# Shaping a nanobody against SpoVG

The target is the bacterial septation protein SpoVG: MHITEVRITLRNDQKLRAFASITLDDCFVVRGLKVIEGSDRKMFVAMPSKKKTDGTYQDIAHPINNECRTILEDAVLTAYRKEKARQHSVVGSG

The binder starts as this 113-residue nanobody: QVQLVESGGGLVQPGRSLRLSCAASGYPLFKYGTAWYRQAPGKQRELVASIDPLDGIKYADSVKGRFTISRDNGKNTVYLQMNSLKPEDTAVYYCNVPSIDYWGQGTQVTVSS

The predicted pose of the binder on its target:
């Protein structure tokens, strides 16, 4: 299983920095991933989730081991940094 | 595999305090969020407190001002500080990762004269 595309939608928020989608093997898209800046300023990726009736959240898609989670996080965070750099370089027109 | 181990339960007198711990292995809790639930005999399990990956904290109305949820990311542990304990707080307390629906075995808290 290979991540073949990551799309980033940047956010103007202190903690929720972006939404992301990933494409697996050029044929399956998972949407609703979230790029989060933690209180220690470290970045991580939360999985798409649905709010339960008691107000907690349940993931609707998620890796089942840490190795897979690390692969997904690294791909999404790499894409996040690239998109952030691209947006920054478009500064000052107009 | 996620394993959640609760500790810190016991028998205490009303008005006293306990601190529950939930230690996790396999998963970093700050990326998933953690919740404390409790279940008294003959009652439905109820949410007591939760902390989500965005540091959003919720408490049940019955424990607000008395209980505090916190976490230590370095120890991969979530705590429930329970102050001013009442007999109605008597229950088995469970640690839960709501996002992936994993549960600990529970720890008994008994508040009695």

The site spans a hydrophobic strand surface (Ile36, Phe44), a loop bearing Lys15, an extended stretch from Asp54 to Asp59, and a helix presenting Asn66, Arg69 and Glu73. All three binding loops of the nanobody (CDR1, CDR2 and CDR3) reach it. Numbering is sequential along each chain and follows no antibody scheme.

Every structure and binding outcome here is computed, and none is measured. In each round, a script edits the binder in the best design so far.

## CDR3 and CDR2 across the strands

Round 1 makes p.Pro98Gln in CDR3, where the proline rests against target Thr56. Compared with the starting design, the edit is predicted to reduce affinity and is dropped. The variant has no reliable modelled placement, so its contacts cannot be read. A flexible, polar glutamine may fail to hold the loop as proline does.

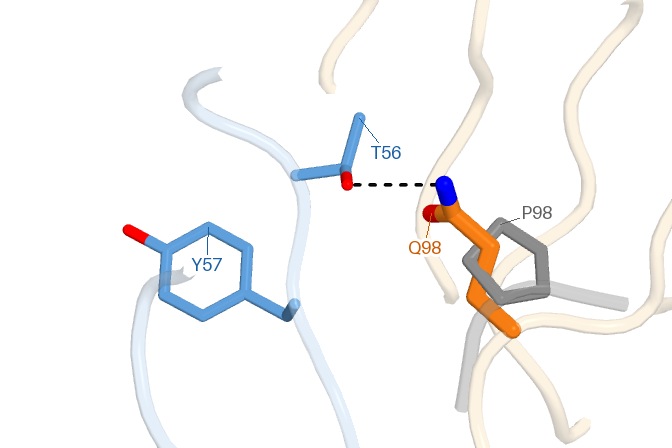
Binder edit p.Pro98Gln beside target Thr56 and Tyr57, with the old side chain gray, the new one orange and target residues blue. Here and below, any dashes link polar atoms that lie close in one sampled model; only those that persist from model to model count as bonds in the text.

Round 2, p.Asp55Leu, replaces a CDR2 aspartate that forms a salt bridge with target Lys15. The modelled binder holds on more loosely, so Asp55 stays. Again the docking is uncertain, but leucine cannot pair with a positive charge, which is the likely cost.

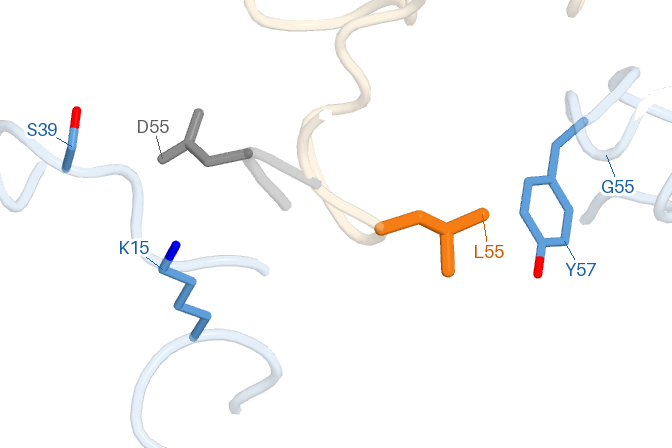
Edit p.Asp55Leu, laid onto the earlier design's pose, with target Lys15, Ser39, Gly55 and Tyr57.

Round 3 tries p.Gly26Ala/p.Leu54Ile. The backbone of Gly26 hydrogen-bonds to target Asn66, while Leu54 touches target Lys15 and Ile36 and bonds to Lys15 through its backbone. Predicted affinity worsens, and neither edit is kept. Ala26 retains its bond, and Ile54 keeps the packing but loses the bond to Lys15. That loss may matter, though either edit could be responsible.

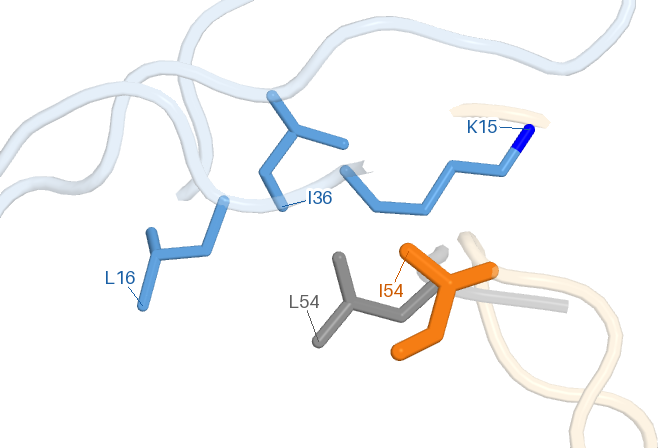
Edit p.Leu54Ile with target Lys15, Leu16 and Ile36.

Round 4 makes p.Pro53Val in CDR2, where the proline lies against target Phe44. The edit appears to boost predicted binding greatly and enters the best design so far. Val53 touches both Ile36 and Phe44 of the target, and its branched hydrocarbon probably covers this greasy patch better. Binder Lys58 also moves away from the like charge of target Lys51, giving up a hydrogen bond to the backbone of target Gly55.

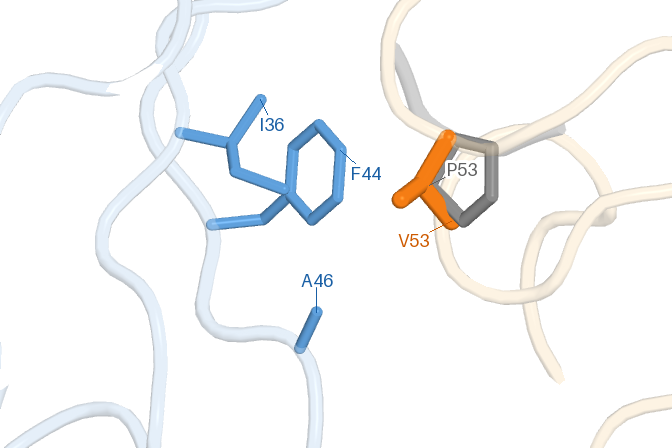
Edit p.Pro53Val with target Ile36, Phe44 and Ala46.

Round 5 pairs p.Phe30Leu/p.Ser99Gly. Phe30 in CDR1 leans on target Phe44, and Ser99 in CDR3 makes backbone-to-backbone hydrogen bonds with target Tyr57 and Asp59. The prediction is essentially no change from the best design so far, which stands. Leu30 still meets Phe44, and Gly99 keeps the bonds, which need no side chain.

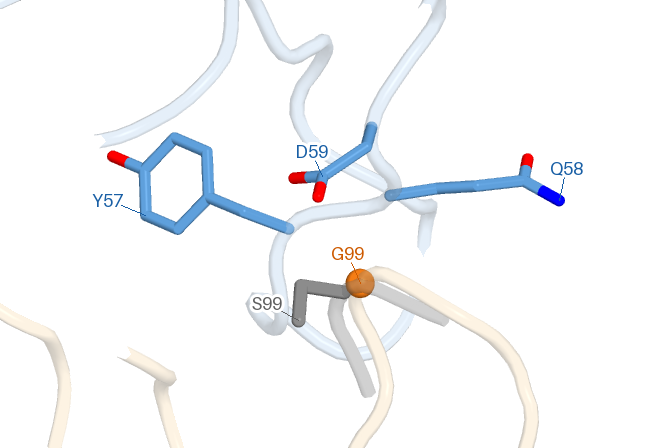
Edit p.Ser99Gly with target Tyr57, Gln58 and Asp59.

Round 6, p.Pro98Leu, returns to the proline on target Thr56. By the model, this probably lowers affinity, and it is discarded. Leu98 still touches Thr56, and binder Val53 and Ser99 add packing on target Ala46 and Asp59, respectively. However, Ser99 loses its backbone bond to target Tyr57, suggesting that proline helps align its neighbour.

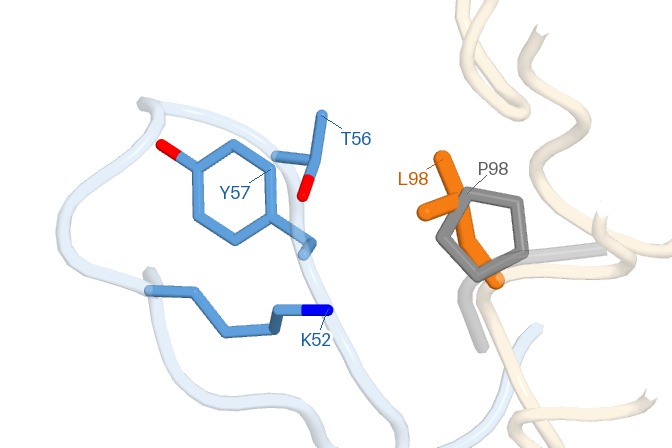
Edit p.Pro98Leu with target Lys52, Thr56 and Tyr57.

Round 7 makes p.Ile57Leu at a CDR2 position with no lasting target contact. It is predicted to preserve affinity and is not adopted. Leu57 also stays clear of the target, so a similar side chain probably changes little, although binder Lys58 now touches target Gly55.

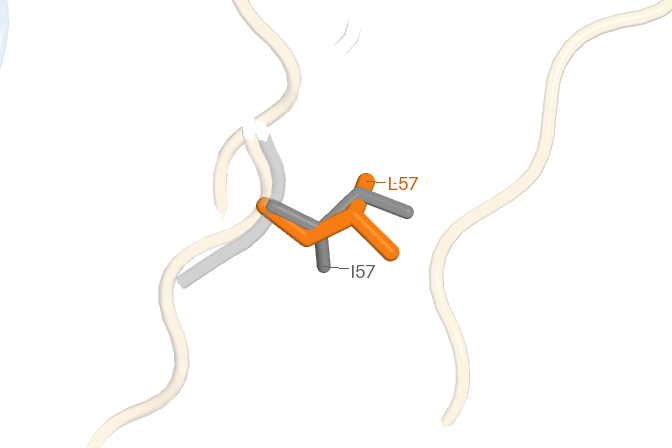
Edit p.Ile57Leu, with no target residue close enough to draw.

## CDR1 and its neighbours, from the helix to the hydrophobic patch

Round 8, p.Tyr32Gln, replaces a CDR1 ring lying against target Arg69. The binder is expected to hold on more loosely, and Tyr32 stays. Gln32 leaves Arg69 and only grazes target Asp59, while binder Lys58 again nears target Lys51. A polar amide is probably a poor substitute for a broad nonpolar surface here.

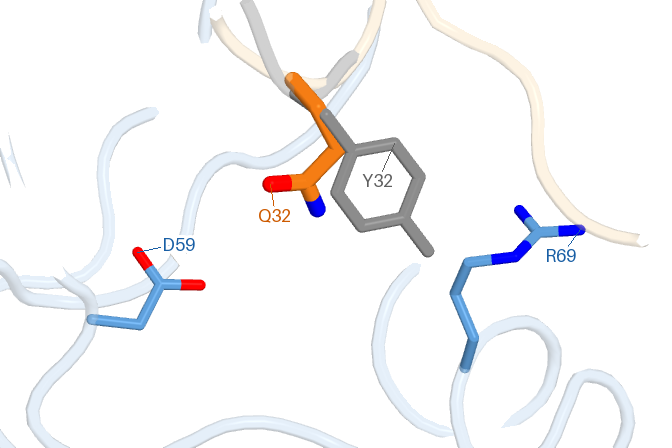
Edit p.Tyr32Gln with target Asp59 and Arg69.

Round 9 combines p.Lys31Arg/p.Ser99Ile. Lys31 lies along target Phe44, Arg69 and Glu73 and forms a salt bridge with Glu73, while Ser99 supplies the backbone bonds to target Tyr57 and Asp59. Predicted affinity worsens sharply, and both edits are dropped. No dependable arrangement of the complex emerges. Arginine keeps the charge but alters the shape, and isoleucine adds bulk beside the paired backbones, so either could be the cause.

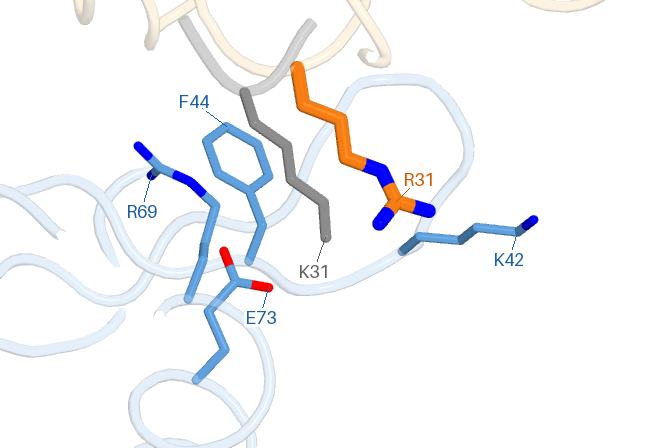
Edit p.Lys31Arg with target Lys42, Phe44, Arg69 and Glu73.

Round 10 tries p.Phe30Ile/p.Leu54Val. Phe30 sits on target Phe44, and Leu54 now covers target Lys15, Leu16 and Ile36 while bonding to Lys15. The pair appears to compromise modelled binding severely and is set aside. Ile30 merely brushes target Asp40 and Phe44, Val54 keeps the bond but misses Leu16, and binder Val53 loses Ile36. Hydrophobic coverage seems to shrink on both sides, though the blame cannot be divided.

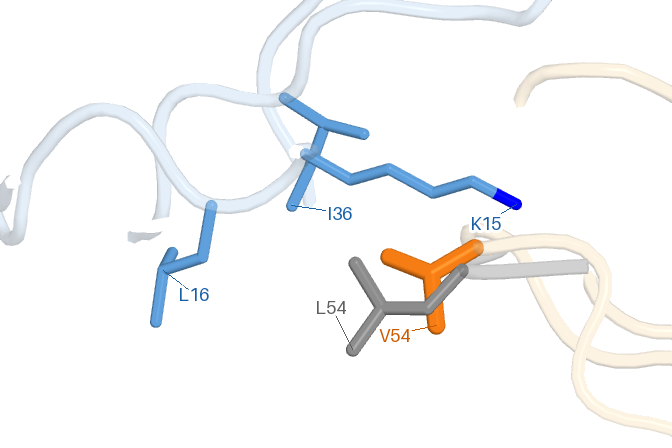
Edit p.Leu54Val with target Lys15, Leu16 and Ile36.

Round 11 makes p.Tyr27Trp in CDR1, where the tyrosine at this stage only skims target Asn66. The computed result is about level with the best design so far, so Tyr27 remains. Trp27 settles against target Ile64 and Asn65. There seems to be room for a larger ring, but little reward.

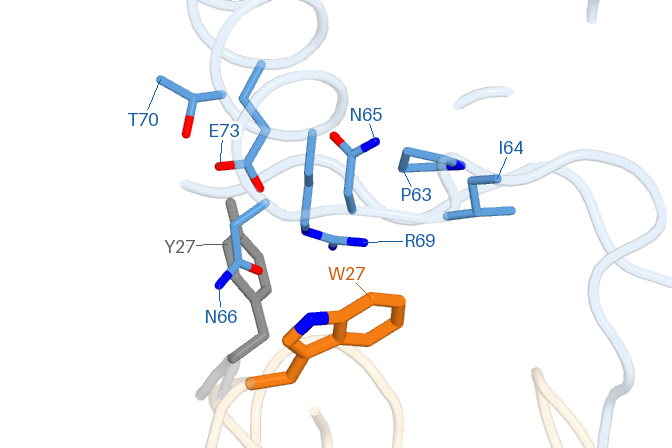
Edit p.Tyr27Trp with target Pro63, Ile64, Asn65, Asn66, Arg69, Thr70 and Glu73.

Round 12, p.Tyr32Trp, enlarges the ring resting on target Arg69. In the model this probably does not alter affinity, and it is not retained. Trp32 also rests on Arg69, apparently doing the same job, while binder Lys58 drifts toward target Lys51.

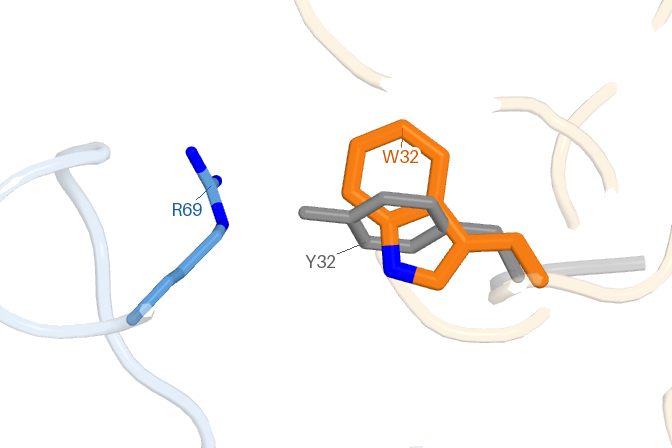
Edit p.Tyr32Trp with target Arg69.

## Around target Tyr57 and Arg69

Round 13 joins p.Gly56Arg/p.Ser99Gly. Gly56 in CDR2 has no persistent target contact, and Ser99 pairs with the backbone of target Tyr57 and Asp59. Together the edits are predicted to enhance affinity, and both carry forward. Arg56 makes only glancing contact with target Tyr57, and Gly99 preserves the pairing. These contacts do not explain the gain, and neither edit is tested alone.

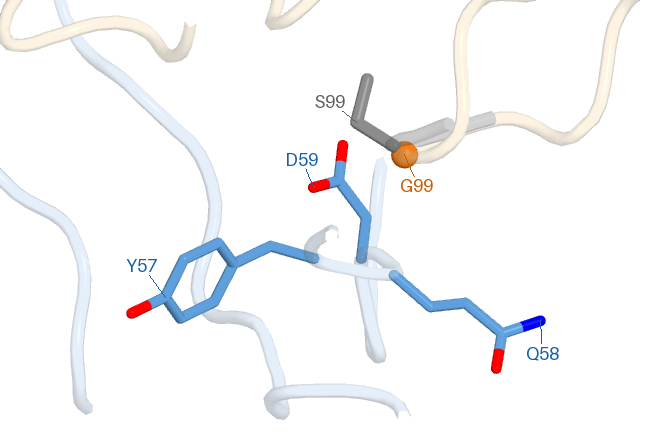
Edit p.Ser99Gly with target Tyr57, Gln58 and Asp59.

Round 14 makes p.Pro98Val at the contact with target Thr56. The modelled binder grips more loosely than the best design so far, so proline stays. Val98 keeps the contact, but binder Gly99 loses its bond to target Tyr57. As with leucine, nonpolar packing apparently cannot replace proline's constraint on the backbone.

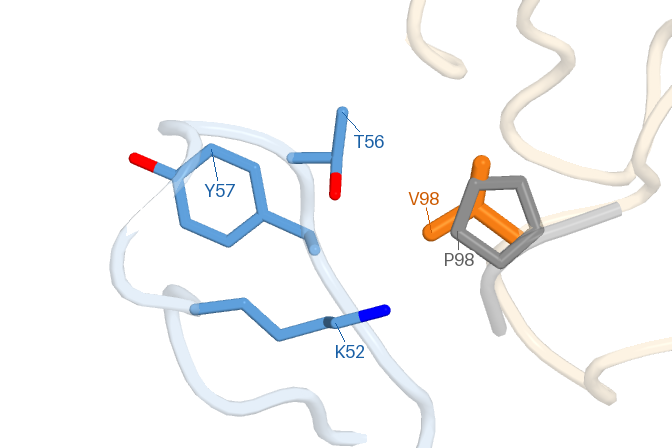
Edit p.Pro98Val with target Lys52, Thr56 and Tyr57.

Round 15, p.Tyr32Phe, removes the hydroxyl from a tyrosine that now both touches and hydrogen-bonds to target Arg69. Predicted affinity improves, and Phe32 joins the best design so far. The ring stays on Arg69, binder Gln1 gains a backbone bond to target Asn66, and binder Phe30 reaches target Lys42. The hydroxyl seems dispensable, and losing it may let this region seat better.

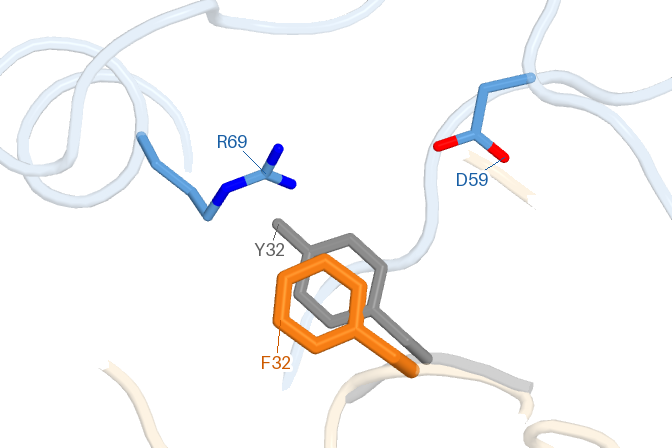
Edit p.Tyr32Phe with target Asp59 and Arg69.

Round 16 follows with p.Phe32Leu, replacing that ring on target Arg69. The edit appears neutral for predicted binding, and Phe32 is retained. Leu32 hardly reaches Arg69, and binder Tyr27 and Phe30 lose target Asn66 and Lys42, respectively. Framework Tyr37 gains a hydrogen bond to target Thr56, perhaps compensating. Across the variants, nonpolar character at position 32 seems to matter more than a ring.

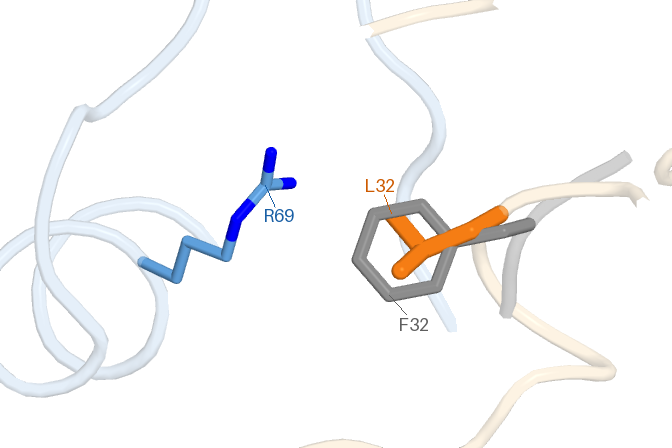
Edit p.Phe32Leu with target Arg69.

Round 17 makes p.Gly99Val at the backbone pairing with target Tyr57 and Asp59. The prediction is a large step back from the best design so far, and Gly99 stays. Val99 keeps the bonds and even packs against Asp59. Elsewhere, binder Gln1 loses its bond to target Asn66, and binder Phe30 and Lys31 lose their packing on target Lys42 and Glu73. A side chain branched next to the backbone may shift the whole binder, which would also fit the isoleucine in round 9.

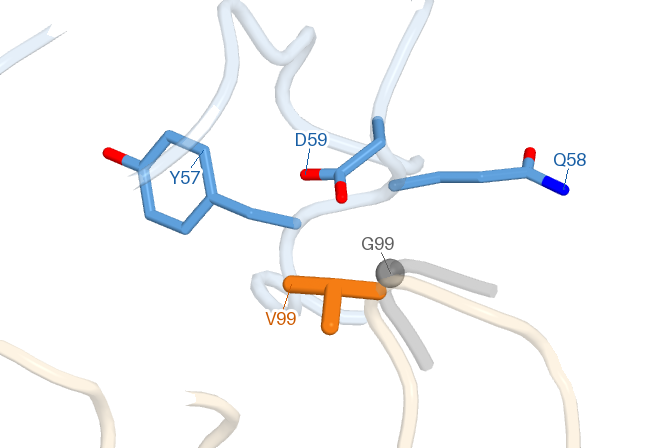
Edit p.Gly99Val with target Tyr57, Gln58 and Asp59.

Round 18 tries p.Arg56Gly/p.Pro98Val, changing the arginine that grazes target Tyr57 and the proline on target Thr56. By the model, the pair probably lowers affinity a great deal, and it is dropped. Gly56 makes no stable contact, and Val98 stays on Thr56. Binder Tyr37 gains packing on target Asp54 and binder Lys58 bonds to target Gly55, but the same Gln1, Phe30 and Lys31 contacts disappear as in round 17. The fall exceeds that for Val98 alone, hinting that Arg56 helps, although the backgrounds differ at position 32.

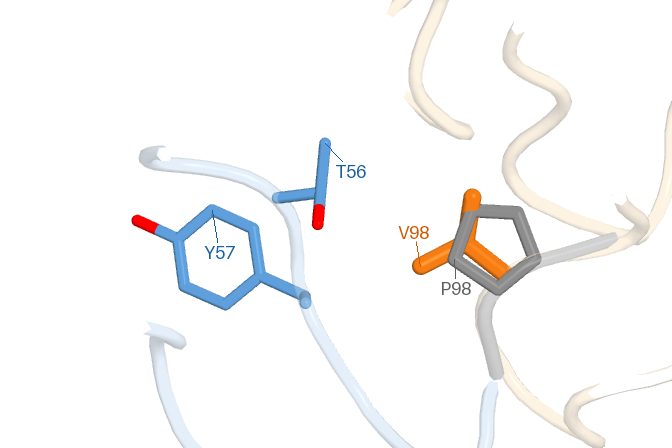
Edit p.Pro98Val with target Thr56 and Tyr57.

Round 19, p.Tyr27Asp, replaces a ring that now lies against target Asn66 and Arg69. It is predicted to reduce affinity and is not kept. Asp27 forms a salt bridge with Arg69, but binder Gly26 loses its bond to Asn66 and binder Lys31 its packing on target Glu73. An exposed charge pair probably cannot repay the loss of a large ring.

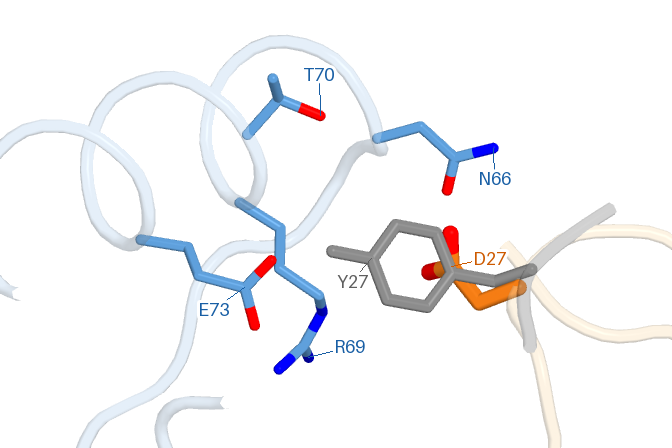
Edit p.Tyr27Asp with target Asn66, Arg69, Thr70 and Glu73.

## The whole interface

The best design overall comes from round 15 and carries p.Tyr32Phe/p.Pro53Val/p.Gly56Arg/p.Ser99Gly. It is predicted to bind far better than the start, with a confidently modelled interface.

Its sequence is: QVQLVESGGGLVQPGRSLRLSCAASGYPLFKFGTAWYRQAPGKQRELVASIDVLDRIKYADSVKGRFTISRDNGKNTVYLQMNSLKPEDTAVYYCNVPGIDYWGQGTQVTVSS

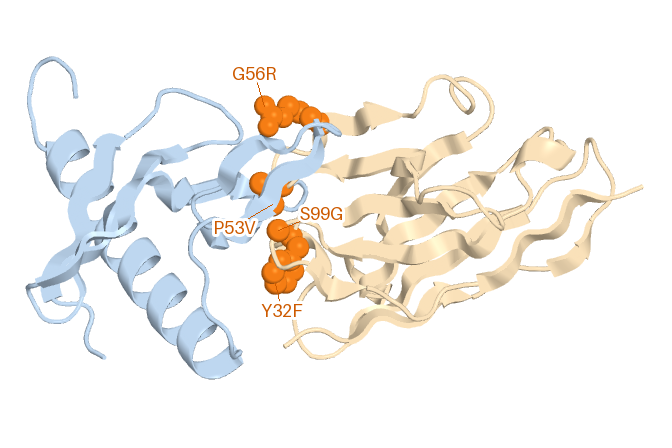
The whole final complex, with the target pale blue, the binder pale orange and side chains that differ from the start as orange spheres.

The predictions favor nonpolar coverage of the target's hydrophobic patch. Binder Val53 lies on Ile36, Phe44 and Ala46, flanked by Leu54 on Lys15, Leu16 and Ile36, and by Phe30 on Lys42 and Phe44. Leucine appears tolerable at position 30, whereas designs with isoleucine at 30, or isoleucine or valine at 54, fare worse, always in paired edits.

Along the target helix, they favor an aromatic ring at binder position 27 and a nonpolar residue, such as phenylalanine, at 32. They also favor keeping the salt bridges from binder Asp55 to target Lys15 and, less directly tested, from binder Lys31 to target Glu73. Arg56 may help, for reasons that remain unclear.

At the target's Thr56 to Asp59 stretch, they favor proline at binder position 98 and a small residue, glycine or serine, at 99 to make the backbone pairing. The changes they disfavor are replacing Pro98, adding branched bulk at 99, removing the charge at 55, and trading the rings at 27 or 32 for smaller polar side chains.